Substitutions in an antibody Fv against a MurR/RpiR family regulator

The target is a MurR/RpiR family transcriptional regulator from Lactobacillus taiwanensis.

Target sequence: MENIIDKIYGQLNKMLASDQKIGKTIIEDPVKVMNVTIFHLAKRAEVSDASITRFCRNLSLSDFHELKIMLAQSVGRRESESLKKYLRMICKLH

Starting Fv, with its heavy (H:) and light (L:) chains each numbered sequentially: VH: DVKLVESGGGLVKLGGSLKLSCAASGFTFSNYAMSWVRQTPEKRLELVATIMPYVGTTYHPDTMKGRFTISRDNAKNTLYLQMSSLKSEDTALYYCARDAERVLLLLLYWGQGTTLTVSS VL: DVVMTQTPLSLPVSLGDPASISCRSSQSYVDSDGKYSLHWYLQKPGQSPKLLIYKASNRASGVPDKFSGSGSGTDFTLKISRVEAEDQGVYFCSQEYPKTATFGGGTKLEIK

In silico complex, binder last:
């Protein structure tokens, strides 16, 4: 499955205007978005709460909660790859 | 000030391999998609590959599949292009490019390029 | 595959005259905000390409207002109101679409 943050980035310029606002807000700071309410995201992106729900459905997600889970997985994957690279470097140095 | 500096070009025999590098500075490298674009001797521009910013999802045009691999090292702010099975038509000036405002394939910043020459 | 066709291939222009360059795509793409994914680049002699116009009609930062883009569907035009020596170079149109981009063959603008 394509990473949700990379997927949003790659589809951004083909999204409708309200979806673009949401997508840009997510890409700018995905860690923050996974930690805020639907109301705060809607306000920050300057869209309605309903627009957030529609955005999630357009990504084949059921709701904002599922989007937050997918964001957390993406952030965790990126951090894990950084840690793996660091650990490989340390192992080489002993 | 956004700066992109390509390196690693040179003369390579038919069927050979070469890895290009692009050093990036002046922006948060890990937040942007990066692309390789080549300019042929006839001056035509061709997208070679694109790599996404967050976990490195890659895209290649169908004509480029299987011989070129784009990669990135976000810790070193460096973009790479591994090329193999080189053909004469791969002779070109290879540019590193960054998207405008995190919008895929609207290429705002370009390096000066590095030249690959493939000889028989 | 999308094919981008630029005309003319070579455009000699007298200093101070207007210039017009056409770009036709075999297939149109429209962004989610209803704007076309058609861009223009200028490559001056000895330089890398630089973005001039994005989404058919928007000037990139720092681009003079003598450059204007227009068009819709599959037919697009770049206009230069008064050509100066520093406008010489090769102009490329480009269309982006899902996960890729295609460039036109270029139009070389030269002062007569």
């Amino acid at each position: 499955m394509e990473n949700i943050i990379d997927k949003i980035y790659g589809q951004l310029n083909k999204m409708l205007a309200s979806d673009q606002k949401i997508g840009k807000t997510i890409i700018e700071d995905p860690v923050k978005v996974m930690n805020v309410t639907i109301f705060h995201l809607a306000k920050r992106a300057e869209v309605s709460d309903a627009s957030i729900t529609r955005f999630c459905r357009n990504l084949s997600l059921s709701d904002f909660h599922e989007l937050k889970i997918m964001l957390a997985q993406s952030v965790g994957r990126r951090e894990s790859e950084s840690l793996k690279k660091y650990l490989r470097m340390i192992c080489k140095l002993h | 000030d956004v700066k992109l500096v390509e390196s690693g070009g040179g003369l390579v025999k038919l069927g050979g391999s070469l890895k290009l590098s692009c050093a990036a500075s002046g922006f948060t490298f890990s937040n942007y998609a990066m692309s390789w674009v080549r300019q042929t001797p006839e001056k035509r521009l061709e997208l070679v590959a694109t790599i996404m910013p967050y976990v490195g999802t890659t895209y290649h045009p169908d004509t480029m599949k299987g011989r070129f691999t784009i990669s990135r090292d976000n810790a070193k702010n460096t973009l790479y292009l591994q090329m193999s099975s080189l053909k004469s038509e791969d002779t070109a000036l290879y540019y590193c490019a960054r998207d405008a405002e995190r919008v895929l394939l609207l290429l705002l910043y370009w390096g000066q390029g590095t030249t690959l020459t493939v000889s028989s | 595959d999308v094919v981008m066709t630029q005309t003319p291939l070579s455009l000699p222009v007298s200093l101070g005259d207007p210039a017009s360059i056409s770009c036709r795509s075999s297939q149109s793409y429209v962004d989610s905000d209803g704007k076309y994914s058609l861009h223009w680049y200028l490559q001056k002699p000895g330089q890398s390409p630089k973005l001039l116009i994005y989404k058919a009609s928007n000037r990139a930062s720092g681009v003079p207002d003598k450059f204007s883009g227009s068009g819709s569907g599959t037919d697009f035009t770049l206009k230069i109101s008064r050509v100066e020596a520093e406008d010489q170079g090769v102009y490329f149109c480009s269309q982006e679409y899902p996960k890729t981009a295609t460039f036109g063959g270029g139009t070389k603008l030269e002062i007569k």

All structures and binding effects described here come from prediction, not measurement.

What does L:Asp33Ser do in CDR-L1? It is predicted to be tolerated, with binding about unchanged, so the parent sequence keeps aspartate. Both side chains only graze target Met15 and Leu16. The serine also brushes target Lys14, and L:Ser32 gains a backbone-to-backbone hydrogen bond with that lysine, without evident benefit.

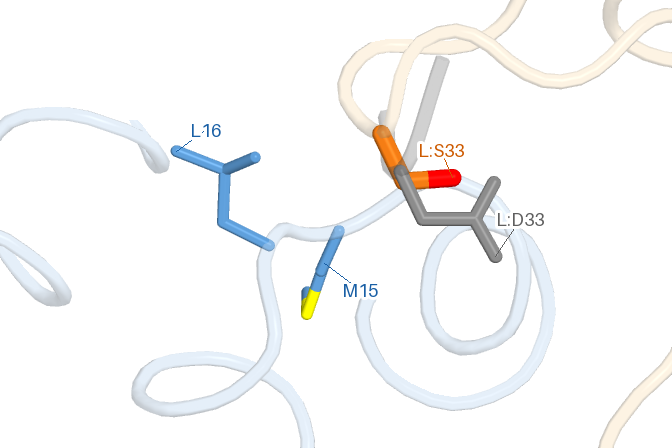
L:Asp33Ser near target Met15 and Leu16, with the old binder laid onto the new pose, the old side chain gray, the new one orange and target residues blue. The close-ups each come from a single predicted structure, whose polar contacts are dashed; a bond that most other predictions lack is treated as absent in the text.

How does H:Thr57Glu fare in CDR-H2? It is predicted to impair binding. Threonine rests against target Asp6 and hydrogen-bonds to it, whereas the variant cannot be placed reliably. Glutamate probably sacrifices a short polar contact while bringing two negative charges together.

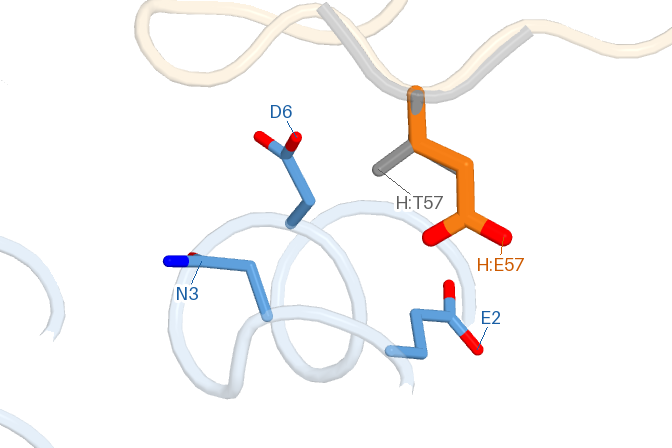
H:Thr57Glu laid onto the earlier pose, beside target Glu2, Asn3 and Asp6.

What follows from L:Tyr29Thr in CDR-L1? This substitution is predicted to improve binding and enters the parent sequence. Tyrosine only skims target Lys14, and threonine makes no lasting target contact, so the contacts do not explain the gain.

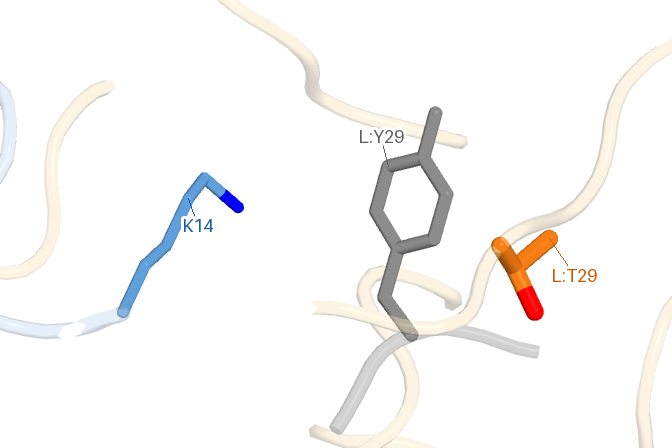
L:Tyr29Thr with target Lys14.

Does removing a hydroxyl through H:Tyr54Phe matter in CDR-H2? It does, as the change is predicted to be damaging. Either ring lies against target Ile5, Pro30, Ser74, Val75 and Arg78, and the backbone hydrogen bond to target Asp6 persists. The hydroxyl may suit these partly polar surroundings, although no lost contact accounts for the difference.

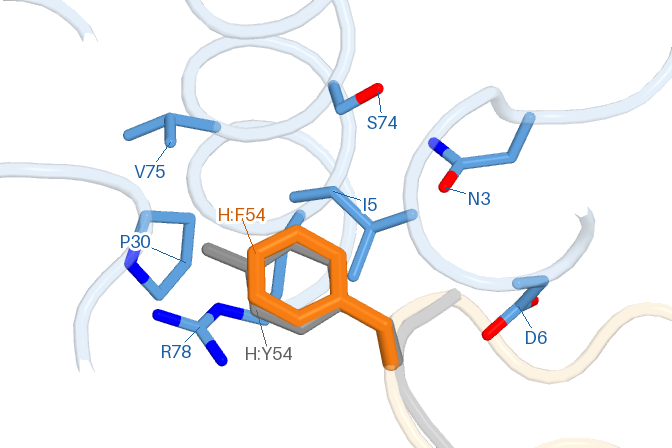
H:Tyr54Phe among target Ile5, Pro30, Ser74, Val75 and Arg78.

What happens with H:Ala33Met in CDR-H1? It is predicted to impair binding severely. Alanine sits against target Tyr9 and forms a backbone hydrogen bond to it. The variant has no dependable pose, suggesting that this close approach leaves no room for methionine.

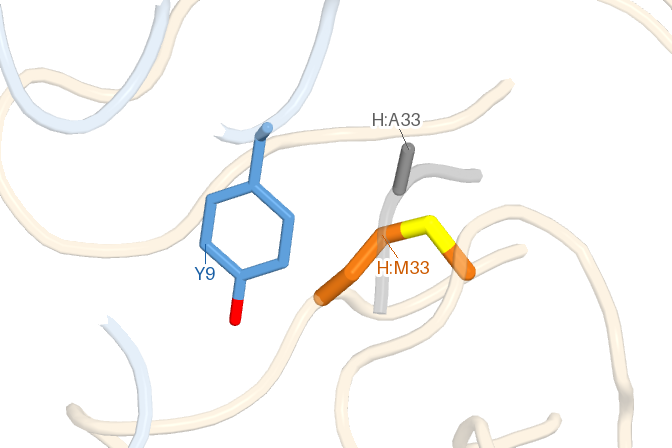
H:Ala33Met beside target Tyr9.

How about H:Asn31Leu in CDR-H1 together with H:Pro53Tyr in CDR-H2? The pair is predicted to be highly damaging. In the parent sequence, the asparagine brushes target Tyr9 and the proline presses against it; the variant's placement is uncertain. Exchanging a compact, rigid proline for a bulky ring could distort the loop, but neither substitution can be blamed alone.

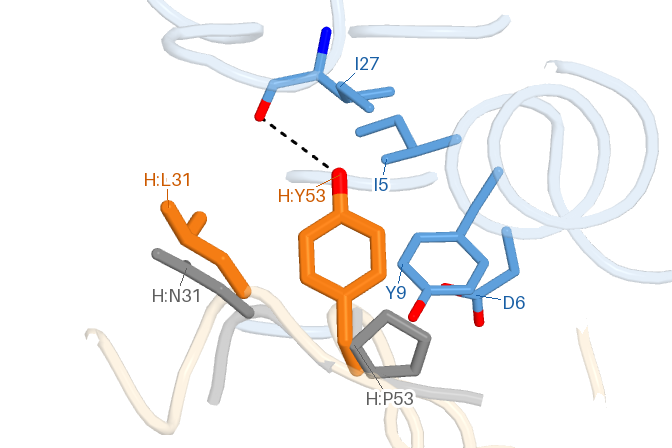
H:Asn31Leu and H:Pro53Tyr with target Ile5, Asp6, Tyr9 and Ile27.

What does H:Leu104Tyr bring to CDR-H3? It is predicted to be advantageous and is carried forward. Leucine covers target Gly10, while tyrosine reaches target Tyr9 as well. H:Asp99 also regains a hydrogen bond to Tyr9 seen in the starting design, though H:Arg102 loses contact with that residue. A broad ring plausibly suits the helix surface left open by glycine's lack of a side chain.

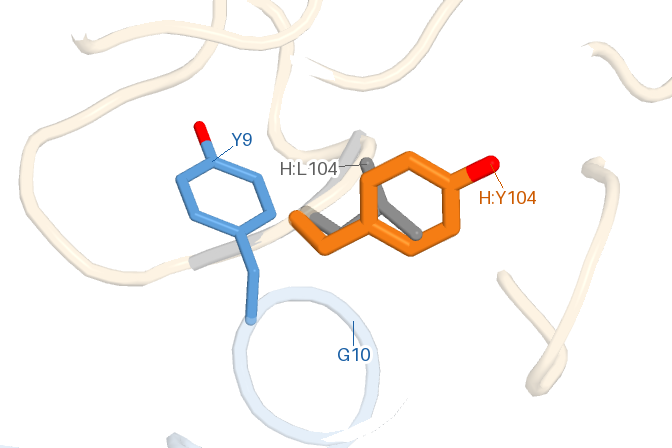
H:Leu104Tyr beside target Tyr9 and Gly10.

How does a ring fare in CDR-H2, as H:Thr57Tyr? This variant is predicted to impair binding greatly. Threonine's hydrogen bonds and packing with target Asp6 give way to an unreliable pose. With both glutamate and tyrosine disfavored, the position seems to need a small polar side chain.

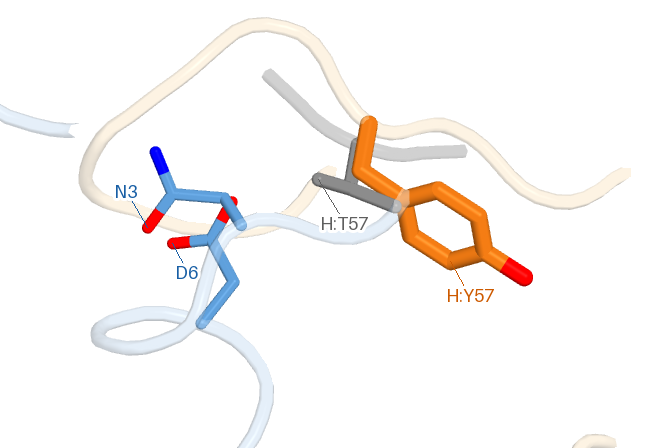
H:Thr57Tyr near target Asn3 and Asp6.

What if H:Arg102Tyr in CDR-H3 accompanies L:Asp31Gly in CDR-L1? Together they are predicted to improve binding, and both join the parent sequence. Arginine contacts target Leu12; tyrosine keeps that contact, extends across target Lys24 and Glu28, and hydrogen-bonds to the glutamate. Glycine gives up the aspartate's salt bridge and packing with target Lys14, while H:Gly56 gains a backbone hydrogen bond to target Asp6. The wider tyrosine contact may outweigh the lost bridge, but the two contributions cannot be separated.

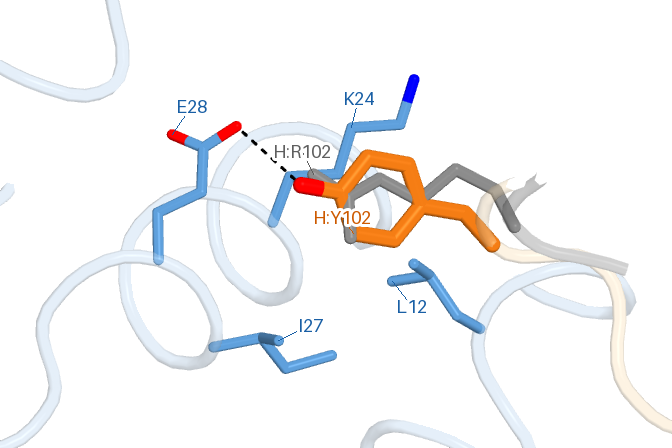
H:Arg102Tyr with target Leu12, Lys24, Ile27 and Glu28.

What is the effect of H:Tyr54Ser? It is predicted to be very damaging. Serine retains the backbone bond to target Asp6 and adds a hydrogen bond to target Asn3, but of the ring's packing partners only Arg78 remains. Neighboring H:Val55 loses its hold on target Asp6, Arg77 and Arg78, and H:Glu101 comes near the like-charged target Glu28. The ring apparently anchors this stretch of CDR-H2.

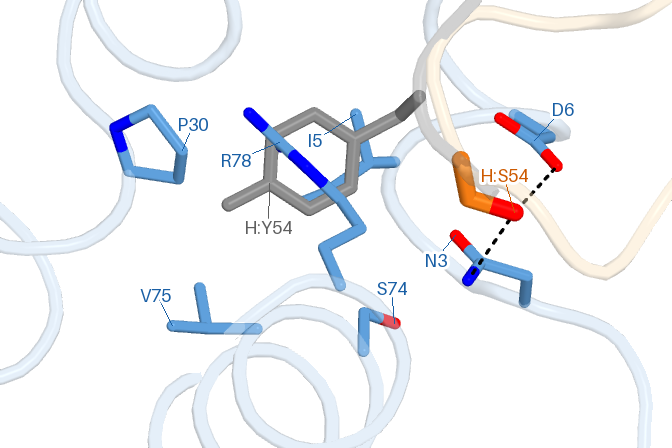
H:Tyr54Ser with target Asn3, Ile5, Asp6, Pro30 and Arg78.

Where does L:Gly31Leu lead? It is predicted to impair binding. Leucine lies against target Lys14, which glycine hardly reaches, and L:Ser32 gains contacts with target Met15 and Leu16. However, L:Asp33 loses its packing and backbone bond with Lys14, and L:Lys55 loses its hydrogen bond to the backbone of target Asn13. Glycine may allow a loop shape worth more than the added packing.

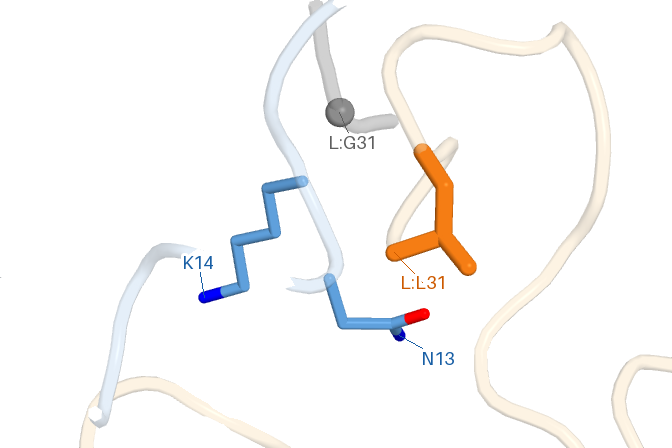
L:Gly31Leu near target Asn13 and Lys14.

How does the larger ring of H:Tyr54Trp compare? It is predicted to be damaging. Tryptophan preserves tyrosine's contacts and adds a hydrogen bond to the backbone of target Ser74, so the contacts leave the result unexplained. Tyrosine perhaps balances size and polarity better than phenylalanine, serine or tryptophan.

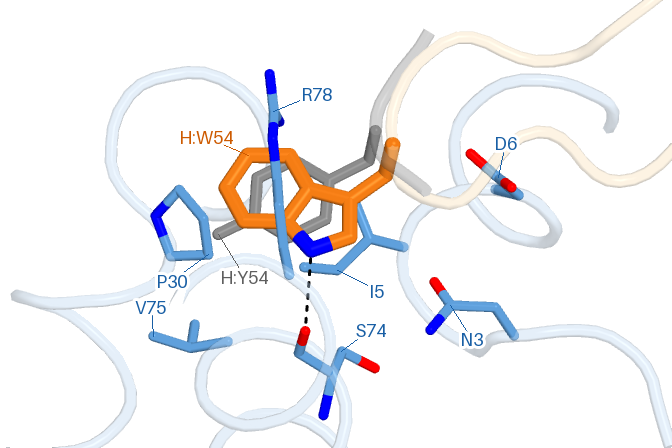
H:Tyr54Trp among target Ile5, Pro30, Ser74, Val75 and Arg78.

What comes of H:Ala100Glu in CDR-H3? Binding is predicted to be sharply impaired. Alanine makes only glancing contact with target Tyr9, and the variant cannot be positioned with confidence. A longer, charged side chain might disturb the loop that presents H:Tyr102 and H:Tyr104.

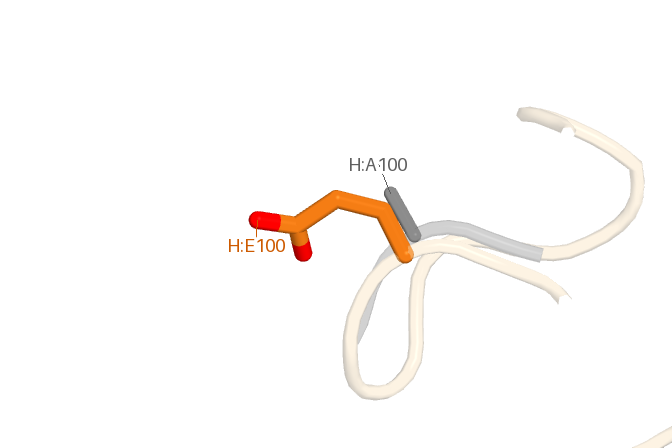
H:Ala100Glu, with no target residue close enough to be drawn.

And H:Tyr102Asn combined with L:Glu96Lys in CDR-L3? This variant is predicted to be severely damaging. Asparagine still meets target Leu12 but forfeits tyrosine's contacts with target Lys24 and Glu28. On the light chain, a salt bridge to target Lys14 becomes a meeting of positive charges. Both changes plausibly contribute, in unknown proportions.

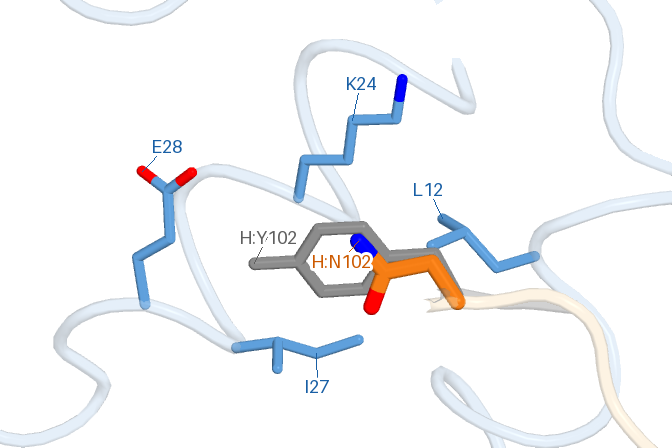
H:Tyr102Asn with target Leu12, Lys24, Ile27 and Glu28.

What does L:Ser37Trp do in CDR-L1? It is predicted to impair binding strongly. Serine scarcely reaches target Asn13 and Lys14, while tryptophan leans on both. L:Ser32 trades its backbone-to-backbone bond with Lys14 for another hydrogen bond to that backbone, L:Lys55 loses its bond to Asn13, and framework H:Arg72 loses one to target Lys85. The bulk may shift the whole Fv.

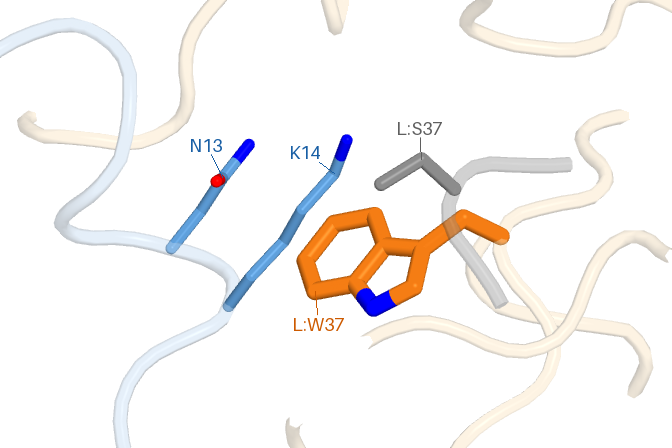
L:Ser37Trp beside target Asn13 and Lys14.

How does L:Gly31Leu behave alongside L:Asp33Pro? The combination is predicted to be damaging. Leucine again adds packing against target Lys14, but proline keeps none of the aspartate's contacts there. The hydrogen bonds from L:Ser32 to target Lys14 and from L:Lys55 to target Asn13 also disappear. Proline restricts the backbone and lacks an amide hydrogen, which may matter, though leucine alone is already disfavored.

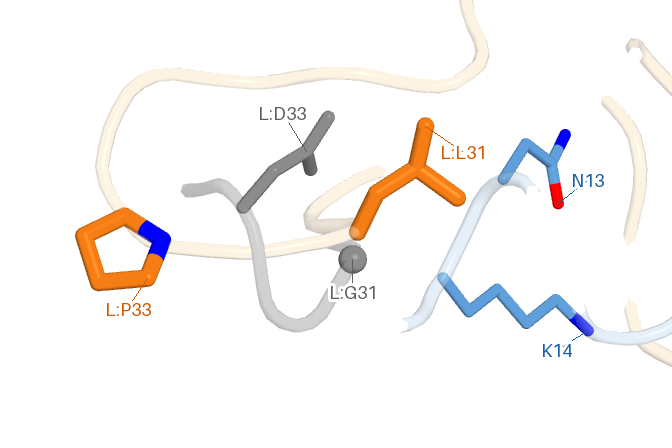
L:Gly31Leu and L:Asp33Pro near target Asn13 and Lys14, with the old binder laid onto the new pose.

The best design carries L:Tyr29Thr, L:Asp31Gly, H:Arg102Tyr and H:Leu104Tyr. It is predicted to bind far better than the starting Fv, with moderate confidence in the modelled interface.

Final sequence: VH: DVKLVESGGGLVKLGGSLKLSCAASGFTFSNYAMSWVRQTPEKRLELVATIMPYVGTTYHPDTMKGRFTISRDNAKNTLYLQMSSLKSEDTALYYCARDAEYVYLLLLYWGQGTTLTVSS VL: DVVMTQTPLSLPVSLGDPASISCRSSQSTVGSDGKYSLHWYLQKPGQSPKLLIYKASNRASGVPDKFSGSGSGTDFTLKISRVEAEDQGVYFCSQEYPKTATFGGGTKLEIK

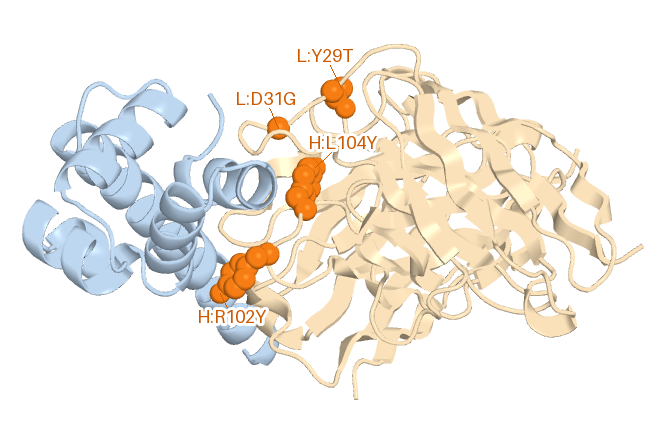
The whole final complex, with the target pale blue, the binder pale orange and side chains that differ from the start as orange spheres.

The predictions favor a heavy chain fitted closely around target Asp6 and Tyr9, with small polar H:Thr57 at the former and compact H:Ala33 and H:Pro53 at the latter. They favor tyrosine at H:54 between target Ile5, Pro30 and Val75, at H:104 over target Tyr9 and Gly10, and probably at H:102 reaching target Glu28. Around target Lys14, the preferred light chain offers backbone hydrogen bonds from L:Ser32 and L:Asp33 and an opposite charge from L:Glu96, with flexible L:Gly31 and small L:Thr29 in CDR-L1. The changes to avoid are bulk at H:33, H:57, L:31 and L:37, glutamate at H:57 or H:100, and probably positive charge beside target Lys14. Extra packing there is not predicted to help when existing hydrogen bonds to the target backbone are lost.